# Side-chain preferences of a nanobody at a peroxiredoxin surface

Small nonpolar side chains give a binder little to grip, while charged groups are costly to bury without a partner. This site on a Saccharibacter peroxiredoxin presents both: helical surfaces rich in alanine and leucine, bordered by loops and polar residues. All structures and binding outcomes described here come from computation, and none from measurement.

Target sequence, possibly a single domain: MSVLMYDVGITLSDCSWERHHHAFTLACSFLALNRSVLIFAGGRSVLTLSEKMEGLDGALSDDLLKARQIPSLRELRDAIISLGGAFMACETGMKMAGLSSDDLMAGIRVRGMVSFLTEVGSHPIMTL

Starting nanobody (VHH) sequence: EVQLVESGGGLVQAGGSLRLSCVASGITVEDNFLAWYRQPPGNERDWVATIYKSLKLYADSVKGRFTVSRDNAKNTLYLQMNSLEPEDTATYYCWDYQNKIWGQGTLVTVSS

Computed backbone of the complex, before any changes:
């Protein structure tokens, strides 16, 4: 019924592992401070929302992350969802990445940029 | 039912250390998103640190001095506080984000 008004919107448009690691850490930080977050995965950023989370550029290995006590991108994604953050997959991005809705983790909405803007309203939007 | 019970607070001299404990029941510290908050006398609760799996986040005021950790076998969350300062004086609470449950708090007093 009510349209959710997220406190901050974050948009991404590439498949850079490091950029997403930074952006997802930022999202977790907002959520830890009780600020709601909506993330719009444009372009090939939609790959970060797939079940397999494959095809990202520059990914650090799981062994390196564990050795340096750095959370994995999957751990960060799970944390965002667990704290009530939300993701939207860009419809055009799905086509660019060759993904169907069946490739996405459960509960991810495939929407356009206007839907993202509507749910953030007049609150800040960051492009990373 | 979910319960969080803090302990380990007390009086300590500036520059000293304390380790706080938060024993959980009804949840597992391994699977839950948990935080430490503190409430200085006469002030609002301030966020201190958050832990989830490998993710650890800290307030700027405590970075480098405080460390959050957990012991899954004891189902306990810890806050190691080093280089304590008088402004760290507060009642410290643990918080479960999923169930929205606070512990009862444990008082830390740092004297100069």
């Amino acid at each position: 019924m009510s349209v959710l008004m997220y406190d901050v919107g974050i948009t991404l448009s590439d498949c850079s592992w490091e950029r997403h690691h930074h952006a997802f850490t930022l999202a977790c930080s907002f959520l830890a401070l009780n600020r709601s977050v909506l993330i719009f995965a444009g372009g090939r950023s939609v790959l970060t929302l797939s079940e397999k989370m494959e095809g990202l550029d520059g990914a650090l290995s799981d062994d390196l992350l564990k050795a340096r006590q750095i959370p994995s991108l999957r751990e960060l994604r799970d944390a965002i969802i667990s704290l009530g953050g939300a993701f939207m997959a860009c419809e055009t991005g799905m086509k660019m990445a060759g993904l169907s809705s069946d490739d996405l983790m459960a509960g991810i909405r495939v929407r356009g940029m206007v839907s993202f803007l509507t749910e953030v309203g007049s609150h800040p939007i960051m492009t990373l | 039912e979910v319960q969080l019970v803090e302990s380990g607070g007390g009086l300590v001299q500036a520059g000293g250390s304390l380790r706080l404990s938060c024993v959980a029941s009804g949840i597992t510290v391994e699977d839950n998103f948990l935080a430490w908050y503190r409430q200085p006398p006469g002030n609002e609760r301030d966020w201190v640190a958050t832990i989830y799996k490998s993710l650890k986040l800290y307030a700027d005021s405590v970075k480098g001095r405080f460390t959050v950790s957990r012991d899954n076998a004891k189902n306990t969350l810890y806050l190691q506080m080093n280089s304590l300062e008088p402004e760290d004086t507060a009642t410290y609470y643990c918080w479960d984000y999923q169930n929205k449950i606070w512990g009862q708090g444990t008082l830390v007093t740092v004297s100069s």

Numbering is sequential along each chain, without an antibody scheme. Each round mutates the working design, the best nanobody so far, and is compared with it.

Initially, the binder's Phe33 (CDR1) rests on target Ala79 and Leu83, and its framework Trp47 on target Ala32 and Leu33. CDR2 reaches target Cys28, Pro71, Glu75, Leu76 and Ala79, while CDR3 meets target Ala32 and Leu83.

## The face around target Cys28, Ala32 and Leu83

In round 1, the predicted effect of T50M on binding is negative. The binder's Thr50, in CDR2, only grazes target Ala32, and the methionine variant has no reliable pose. The longer side chain may not fit so close to the helix.

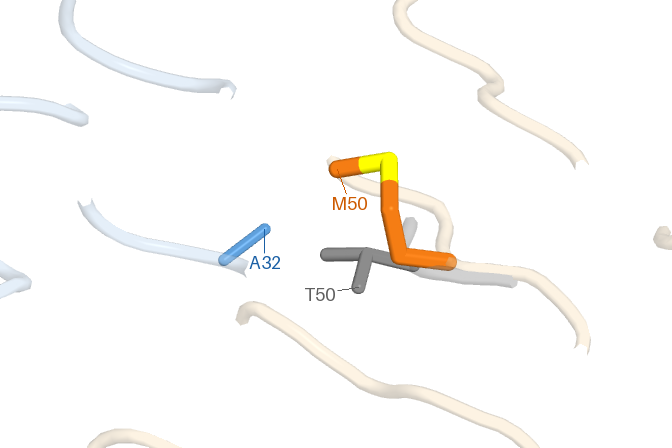
T50M beside target Ala32, with the old side chain gray, the new one orange and target residues blue, as in all close-ups. These views use one predicted model apiece and draw its polar contacts as dashes; some don't hold up in repeat predictions, and the text doesn't count them.

Against the working design, L57R (round 2) likely loses on binding by a wide margin. The binder's Leu57, in CDR2, lies against target Cys28, whereas arginine yields no dependable placement. A charged group plausibly suits this nonpolar contact poorly.

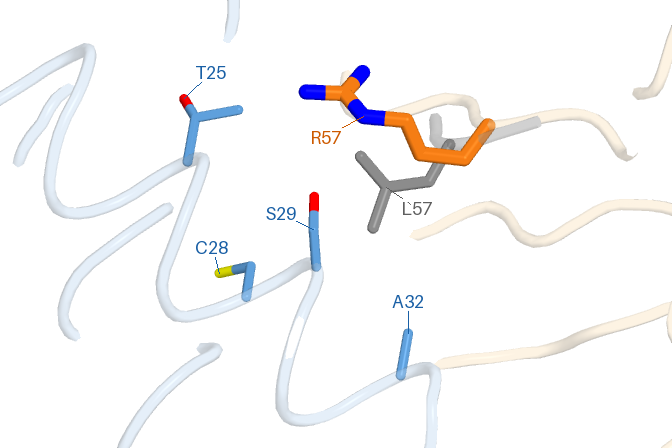
L57R with target Thr25, Cys28, Ser29 and Ala32.

For Y97H (round 3), we expect weaker binding. The binder's Tyr97, in CDR3, hydrogen-bonds to the backbone of target Ala32 and packs against Ala32 and Leu83. Histidine leaves the pose uncertain, perhaps because its shorter, more polar ring cannot do both jobs. The starting sequence remains the working design.

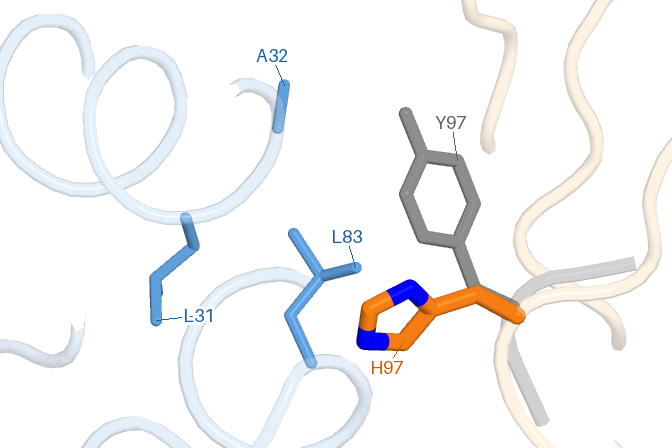
Y97H with target Leu31, Ala32 and Leu83.

With F33S+L55F (round 4), the predicted verdict is improved binding. The binder's Ser33 gives up phenylalanine's contact with target Ala79, still touches Leu83, and hydrogen-bonds to Ser82, including its backbone. In CDR2, Phe55 keeps leucine's contacts with target Cys28, Pro71 and Leu76 and adds Ala79.

Elsewhere, the binder's Tyr37 gains a hydrogen bond to the target Ala32 backbone, its Tyr52 reaches Ser82, and its Ser54 leaves Pro71. New polar pairing and broader nonpolar coverage could both contribute. Both mutations are carried forward.

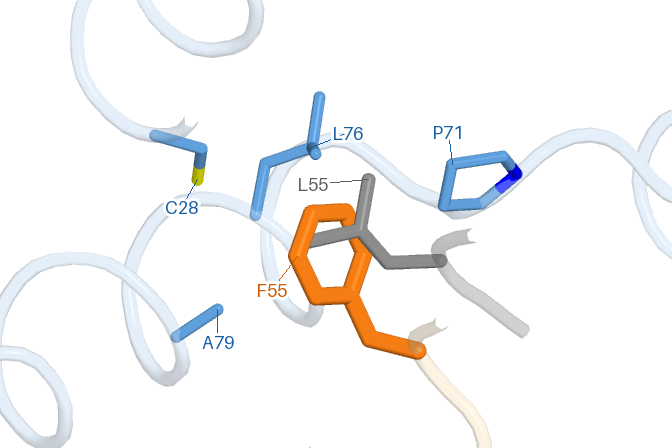
L55F with target Cys28, Pro71, Leu76 and Ala79.

For T50D+W95F (round 5), the call is much worse predicted binding, with no trustworthy pose. Aspartate puts a charge where the binder's Thr50 skims target Ala32 and Leu83. In CDR3, phenylalanine lacks the indole NH available to Trp95, which hydrogen-bonds to and packs against target Asn34. Either change could be responsible.

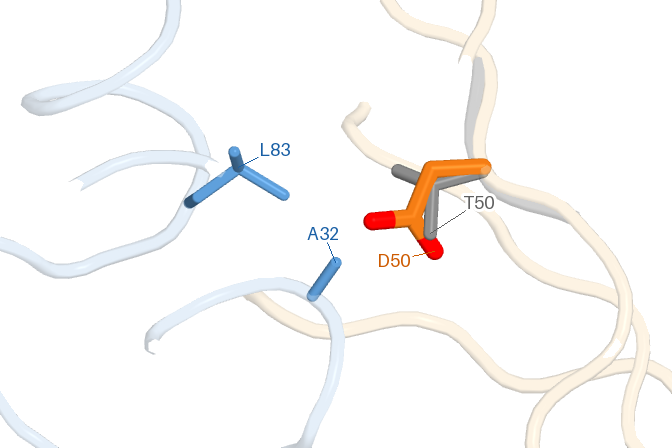
T50D, laid onto the earlier design's pose, with target Ala32 and Leu83.

Modeling suggests that with Y52F+Y97H (round 6) the binder loses much of its affinity. The binder's Tyr52, in CDR2, lies across target Asp78, Ala79 and Ser82, and the variant has no settled pose. Y97H was already unfavorable alone, so the loss cannot be assigned to the missing Tyr52 hydroxyl.

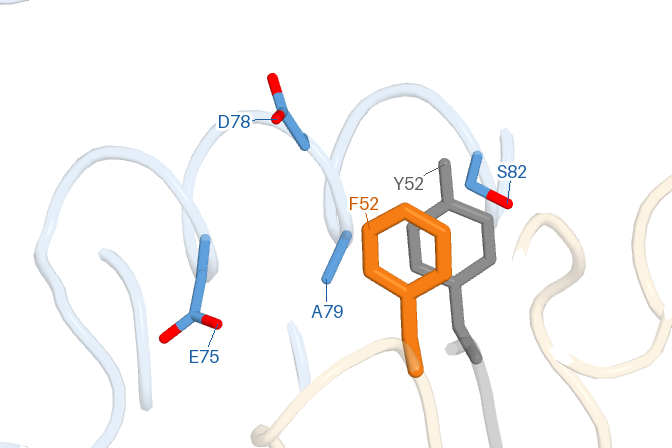
Y52F with target Glu75, Asp78, Ala79 and Ser82.

The predicted effect of Y97Q (round 7) is strongly negative, and the complex cannot be placed reliably. Glutamine can donate hydrogen bonds, but it lacks the rigid ring that the binder's Tyr97 sets against target Ala32 and Leu83. Polarity alone appears insufficient.

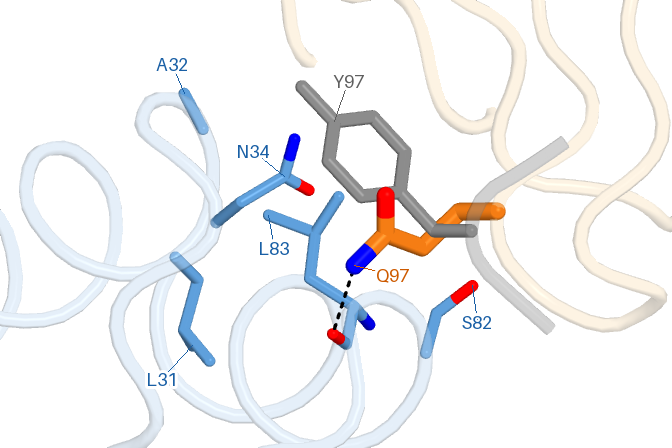
Y97Q with target Leu31, Ala32, Asn34, Ser82 and Leu83.

N32T+T50P (round 8) likely wins on binding. The binder's Thr32, in CDR1, only brushes target Ser82, as asparagine did, while Pro50 turns a marginal contact with target Ala32 into packing. Compact, nonpolar proline may fit where methionine and aspartate seem not to, although its contribution is not isolated.

The binder's Ser54 regains target Pro71, but its Trp47 leaves Ala32, and its Ser33 and Tyr37 lose their hydrogen bonds to the backbones of Ser82 and Ala32, respectively. The contacts therefore explain the gain only partly. Both mutations join the working design.

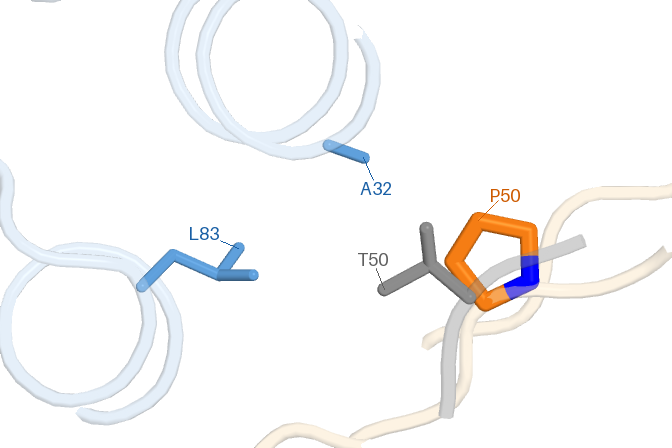
T50P with target Ala32 and Leu83.

## Aromatic positions in CDR2 and CDR3

For F55S+Y97V (round 9), we expect far weaker binding. Serine removes the ring that the binder's Phe55 now holds against target Cys28 and Leu76, and valine offers neither the reach nor the hydroxyl of Tyr97. No credible pose remains, and the two losses cannot be separated.

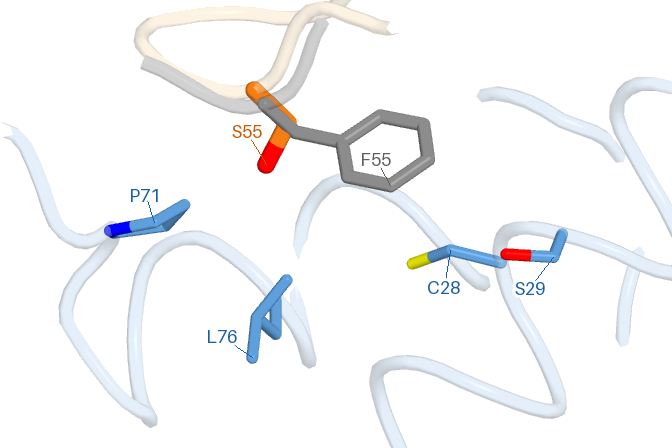
F55S, laid onto the earlier design's pose, with target Cys28, Ser29, Pro71 and Leu76.

If Y97L+Q98H is introduced (round 10), the predicted verdict is severe impairment, with an unresolved pose. Leucine cannot reproduce the side-chain hydrogen bonding of the binder's Tyr97. The neighboring Gln98 has only a glancing contact with target Ser82, making position 97 the likelier cause.

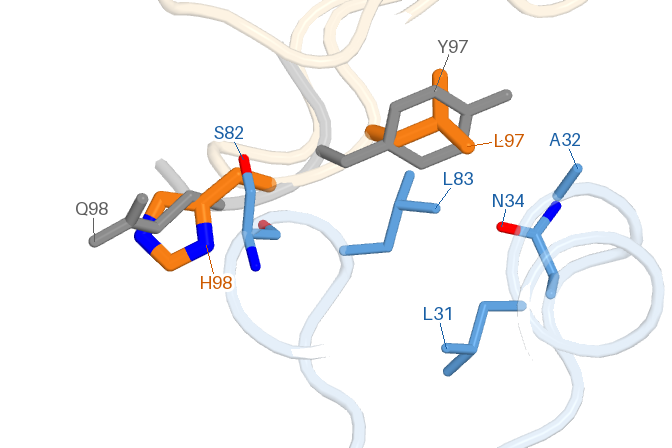
Y97L+Q98H with target Leu31, Ala32, Asn34, Ser82 and Leu83.

For Y97L alone (round 11), the call is much worse predicted binding. The pose is again uncertain, so this mutation suffices without Q98H. Nonpolar bulk apparently cannot replace a residue that both covers target Ala32 and Leu83 and bonds to the helix backbone.

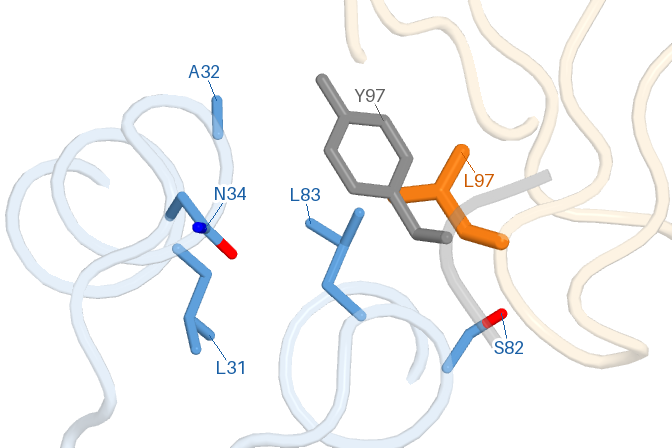
Y97L with target Leu31, Ala32, Asn34, Ser82 and Leu83.

Modeling suggests that Y52F+Y97H (round 12), now on the Thr32 and Pro50 background, sharply reduces affinity. As in round 6, no reliable arrangement replaces the tyrosines' contacts with target Ala32, Asp78, Ala79, Ser82 and Leu83. The intervening mutations do not rescue the pair.

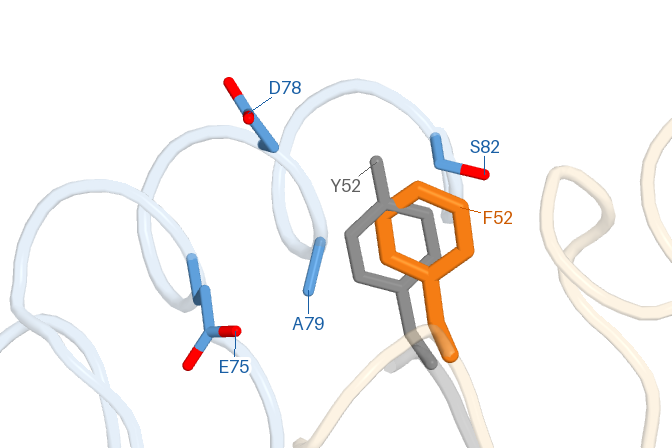
Y52F with target Glu75, Asp78, Ala79 and Ser82.

The predicted effect of Y52W (round 13) is strongly negative. The binder's Tyr52 fits along target Asp78, Ala79 and Ser82, but tryptophan gives no convincing pose. Its wider ring system may be too bulky for this shallow helical surface.

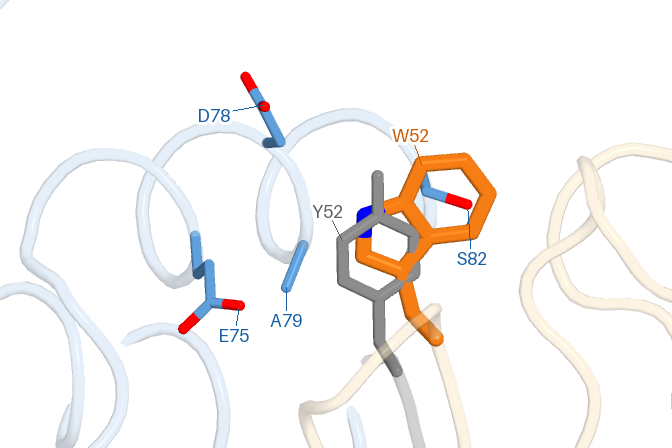
Y52W with target Glu75, Asp78, Ala79 and Ser82.

## The CDR2 turn and the interface rim

K53G+S54W (round 14) likely loses heavily on binding, leaving the pose undetermined. Glycine removes the side chain that the binder's Lys53 lays against target Glu75. Tryptophan replaces Ser54, which touches target Pro71 and hydrogen-bonds to Glu75. Lost polar complementarity, crowding or a looser turn could each contribute.

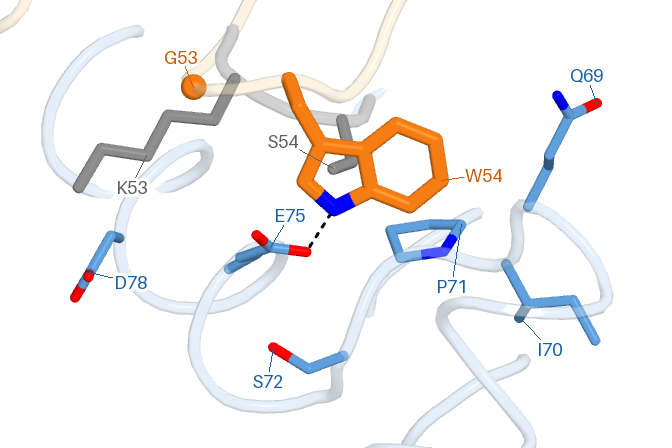
K53G+S54W with target Gln69, Ile70, Pro71, Ser72, Glu75 and Asp78.

For P50A+Y52F (round 15), we expect far weaker binding. The binder's Ala50 makes no persistent target contact, and its Phe52 shifts from target Asp78 and Ser82 toward Cys28 and Leu83, retaining Ala79. Its Trp47 gains target Ala32 and its Phe55 gains Pro71 and Ala79, while Ser54 leaves Pro71. The ring may be moving into space vacated by proline, and the added nonpolar contacts apparently do not compensate.

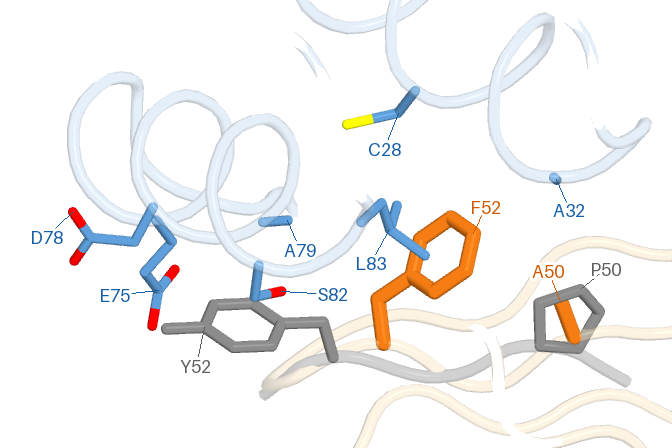
P50A+Y52F with target Cys28, Ala32, Glu75, Asp78, Ala79, Ser82 and Leu83.

With Y52F+S54E (round 16), the predicted verdict is impaired binding. Here the binder's Phe52 keeps tyrosine's contacts with target Asp78, Ala79 and Ser82. Its Glu54 still touches target Pro71 but loses serine's hydrogen bond to Glu75. Repulsion between the glutamates is plausible, though a cost from Y52F is not excluded.

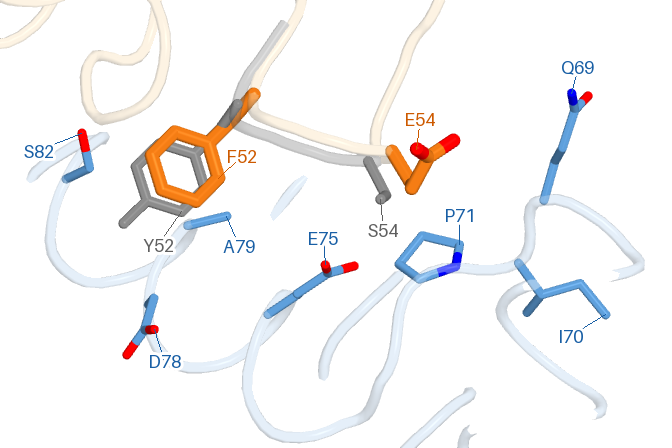
Y52F+S54E with target Gln69, Ile70, Pro71, Glu75, Asp78, Ala79 and Ser82.

For S54R (round 17), the call is better predicted binding. Where serine met only target Pro71 and Glu75, the binder's Arg54 forms salt bridges with Asp62 and Glu75, hydrogen-bonds to the Ile70 backbone, and packs along Lys66, Gln69, Ile70 and Pro71. A long, positive side chain appears to suit this acidic rim, consistent with the glutamate and tryptophan variants. The mutation is carried forward.

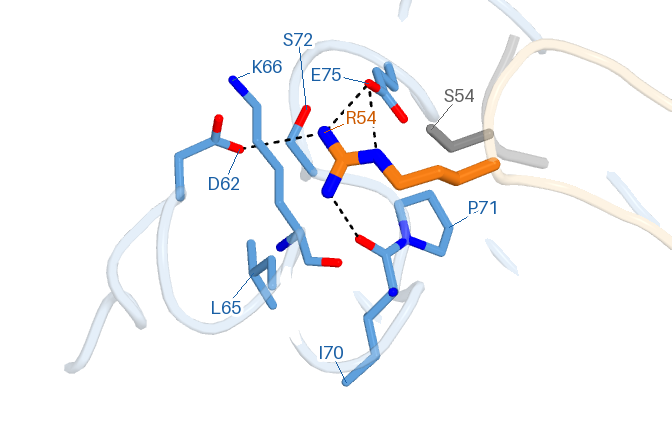
S54R with target Asp62, Leu65, Lys66, Ile70, Pro71, Ser72 and Glu75.

Modeling suggests that with D31E (round 18) the binder retains about the same affinity. Both acids at this CDR1 position scarcely reach target Ser82, so the extra methylene has little to act on. The working design keeps Asp31.

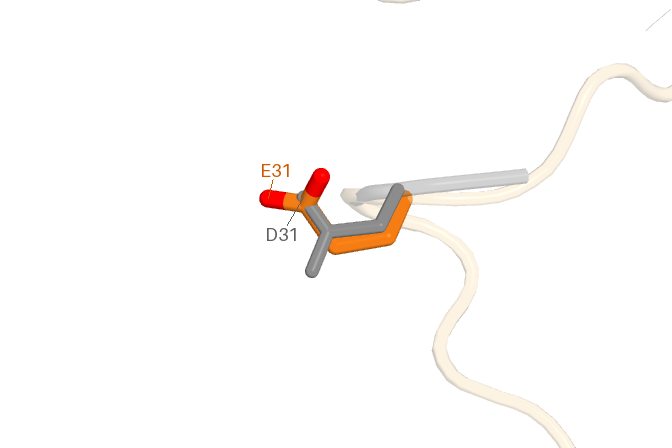
D31E, with no target residue close enough to be drawn.

## The assembled interface

The best design carries N32T+F33S+T50P+S54R+L55F. Its interface is modeled with confidence, and it is predicted to bind far better than the starting nanobody.

Final sequence: EVQLVESGGGLVQAGGSLRLSCVASGITVEDTSLAWYRQPPGNERDWVAPIYKRFKLYADSVKGRFTVSRDNAKNTLYLQMNSLEPEDTATYYCWDYQNKIWGQGTLVTVSS

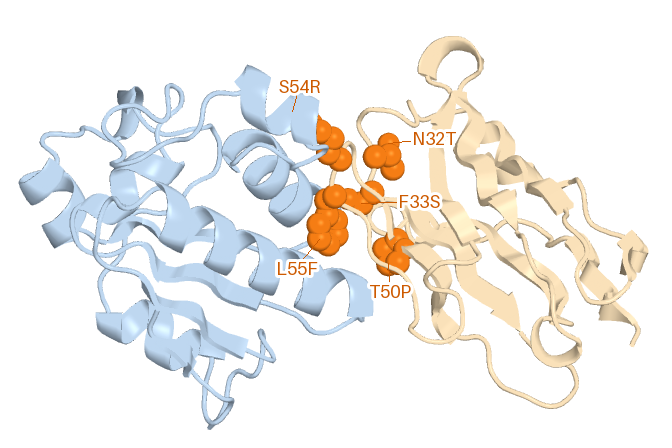
The whole final complex, with the target pale blue, the binder pale orange and side chains that differ from the start as orange spheres.

## What the target wants from a binder

The predictions favor tyrosine at binder position 97, combining packing on target Ala32 and Leu83 with a hydrogen bond to the Ala32 backbone. At binder position 54, they favor arginine, which spans target Asp62 and Glu75 while Lys53 also meets Glu75.

Along the helices, the favored binder residues are Tyr52 over target Asp78, Ala79 and Ser82, Phe55 against Cys28 and Leu76, and Leu57 near Cys28 and Ser29. Compact Pro50 suits target Ala32, and polar Ser33 suits Ser82. The support for Ser33, Pro50 and Phe55 comes from paired mutations. The framework's Tyr37 hydrogen-bonds to target Asn34, and its Trp47 covers Leu33.

The predictions disfavor every tested replacement of Tyr97, as well as methionine at binder position 50, tryptophan at 52 and arginine at 57. Less certainly, they argue against acids at 50 and 54. Overall, they favor closely fitted side chains on the helical face, with positive charge directed toward the acidic rim.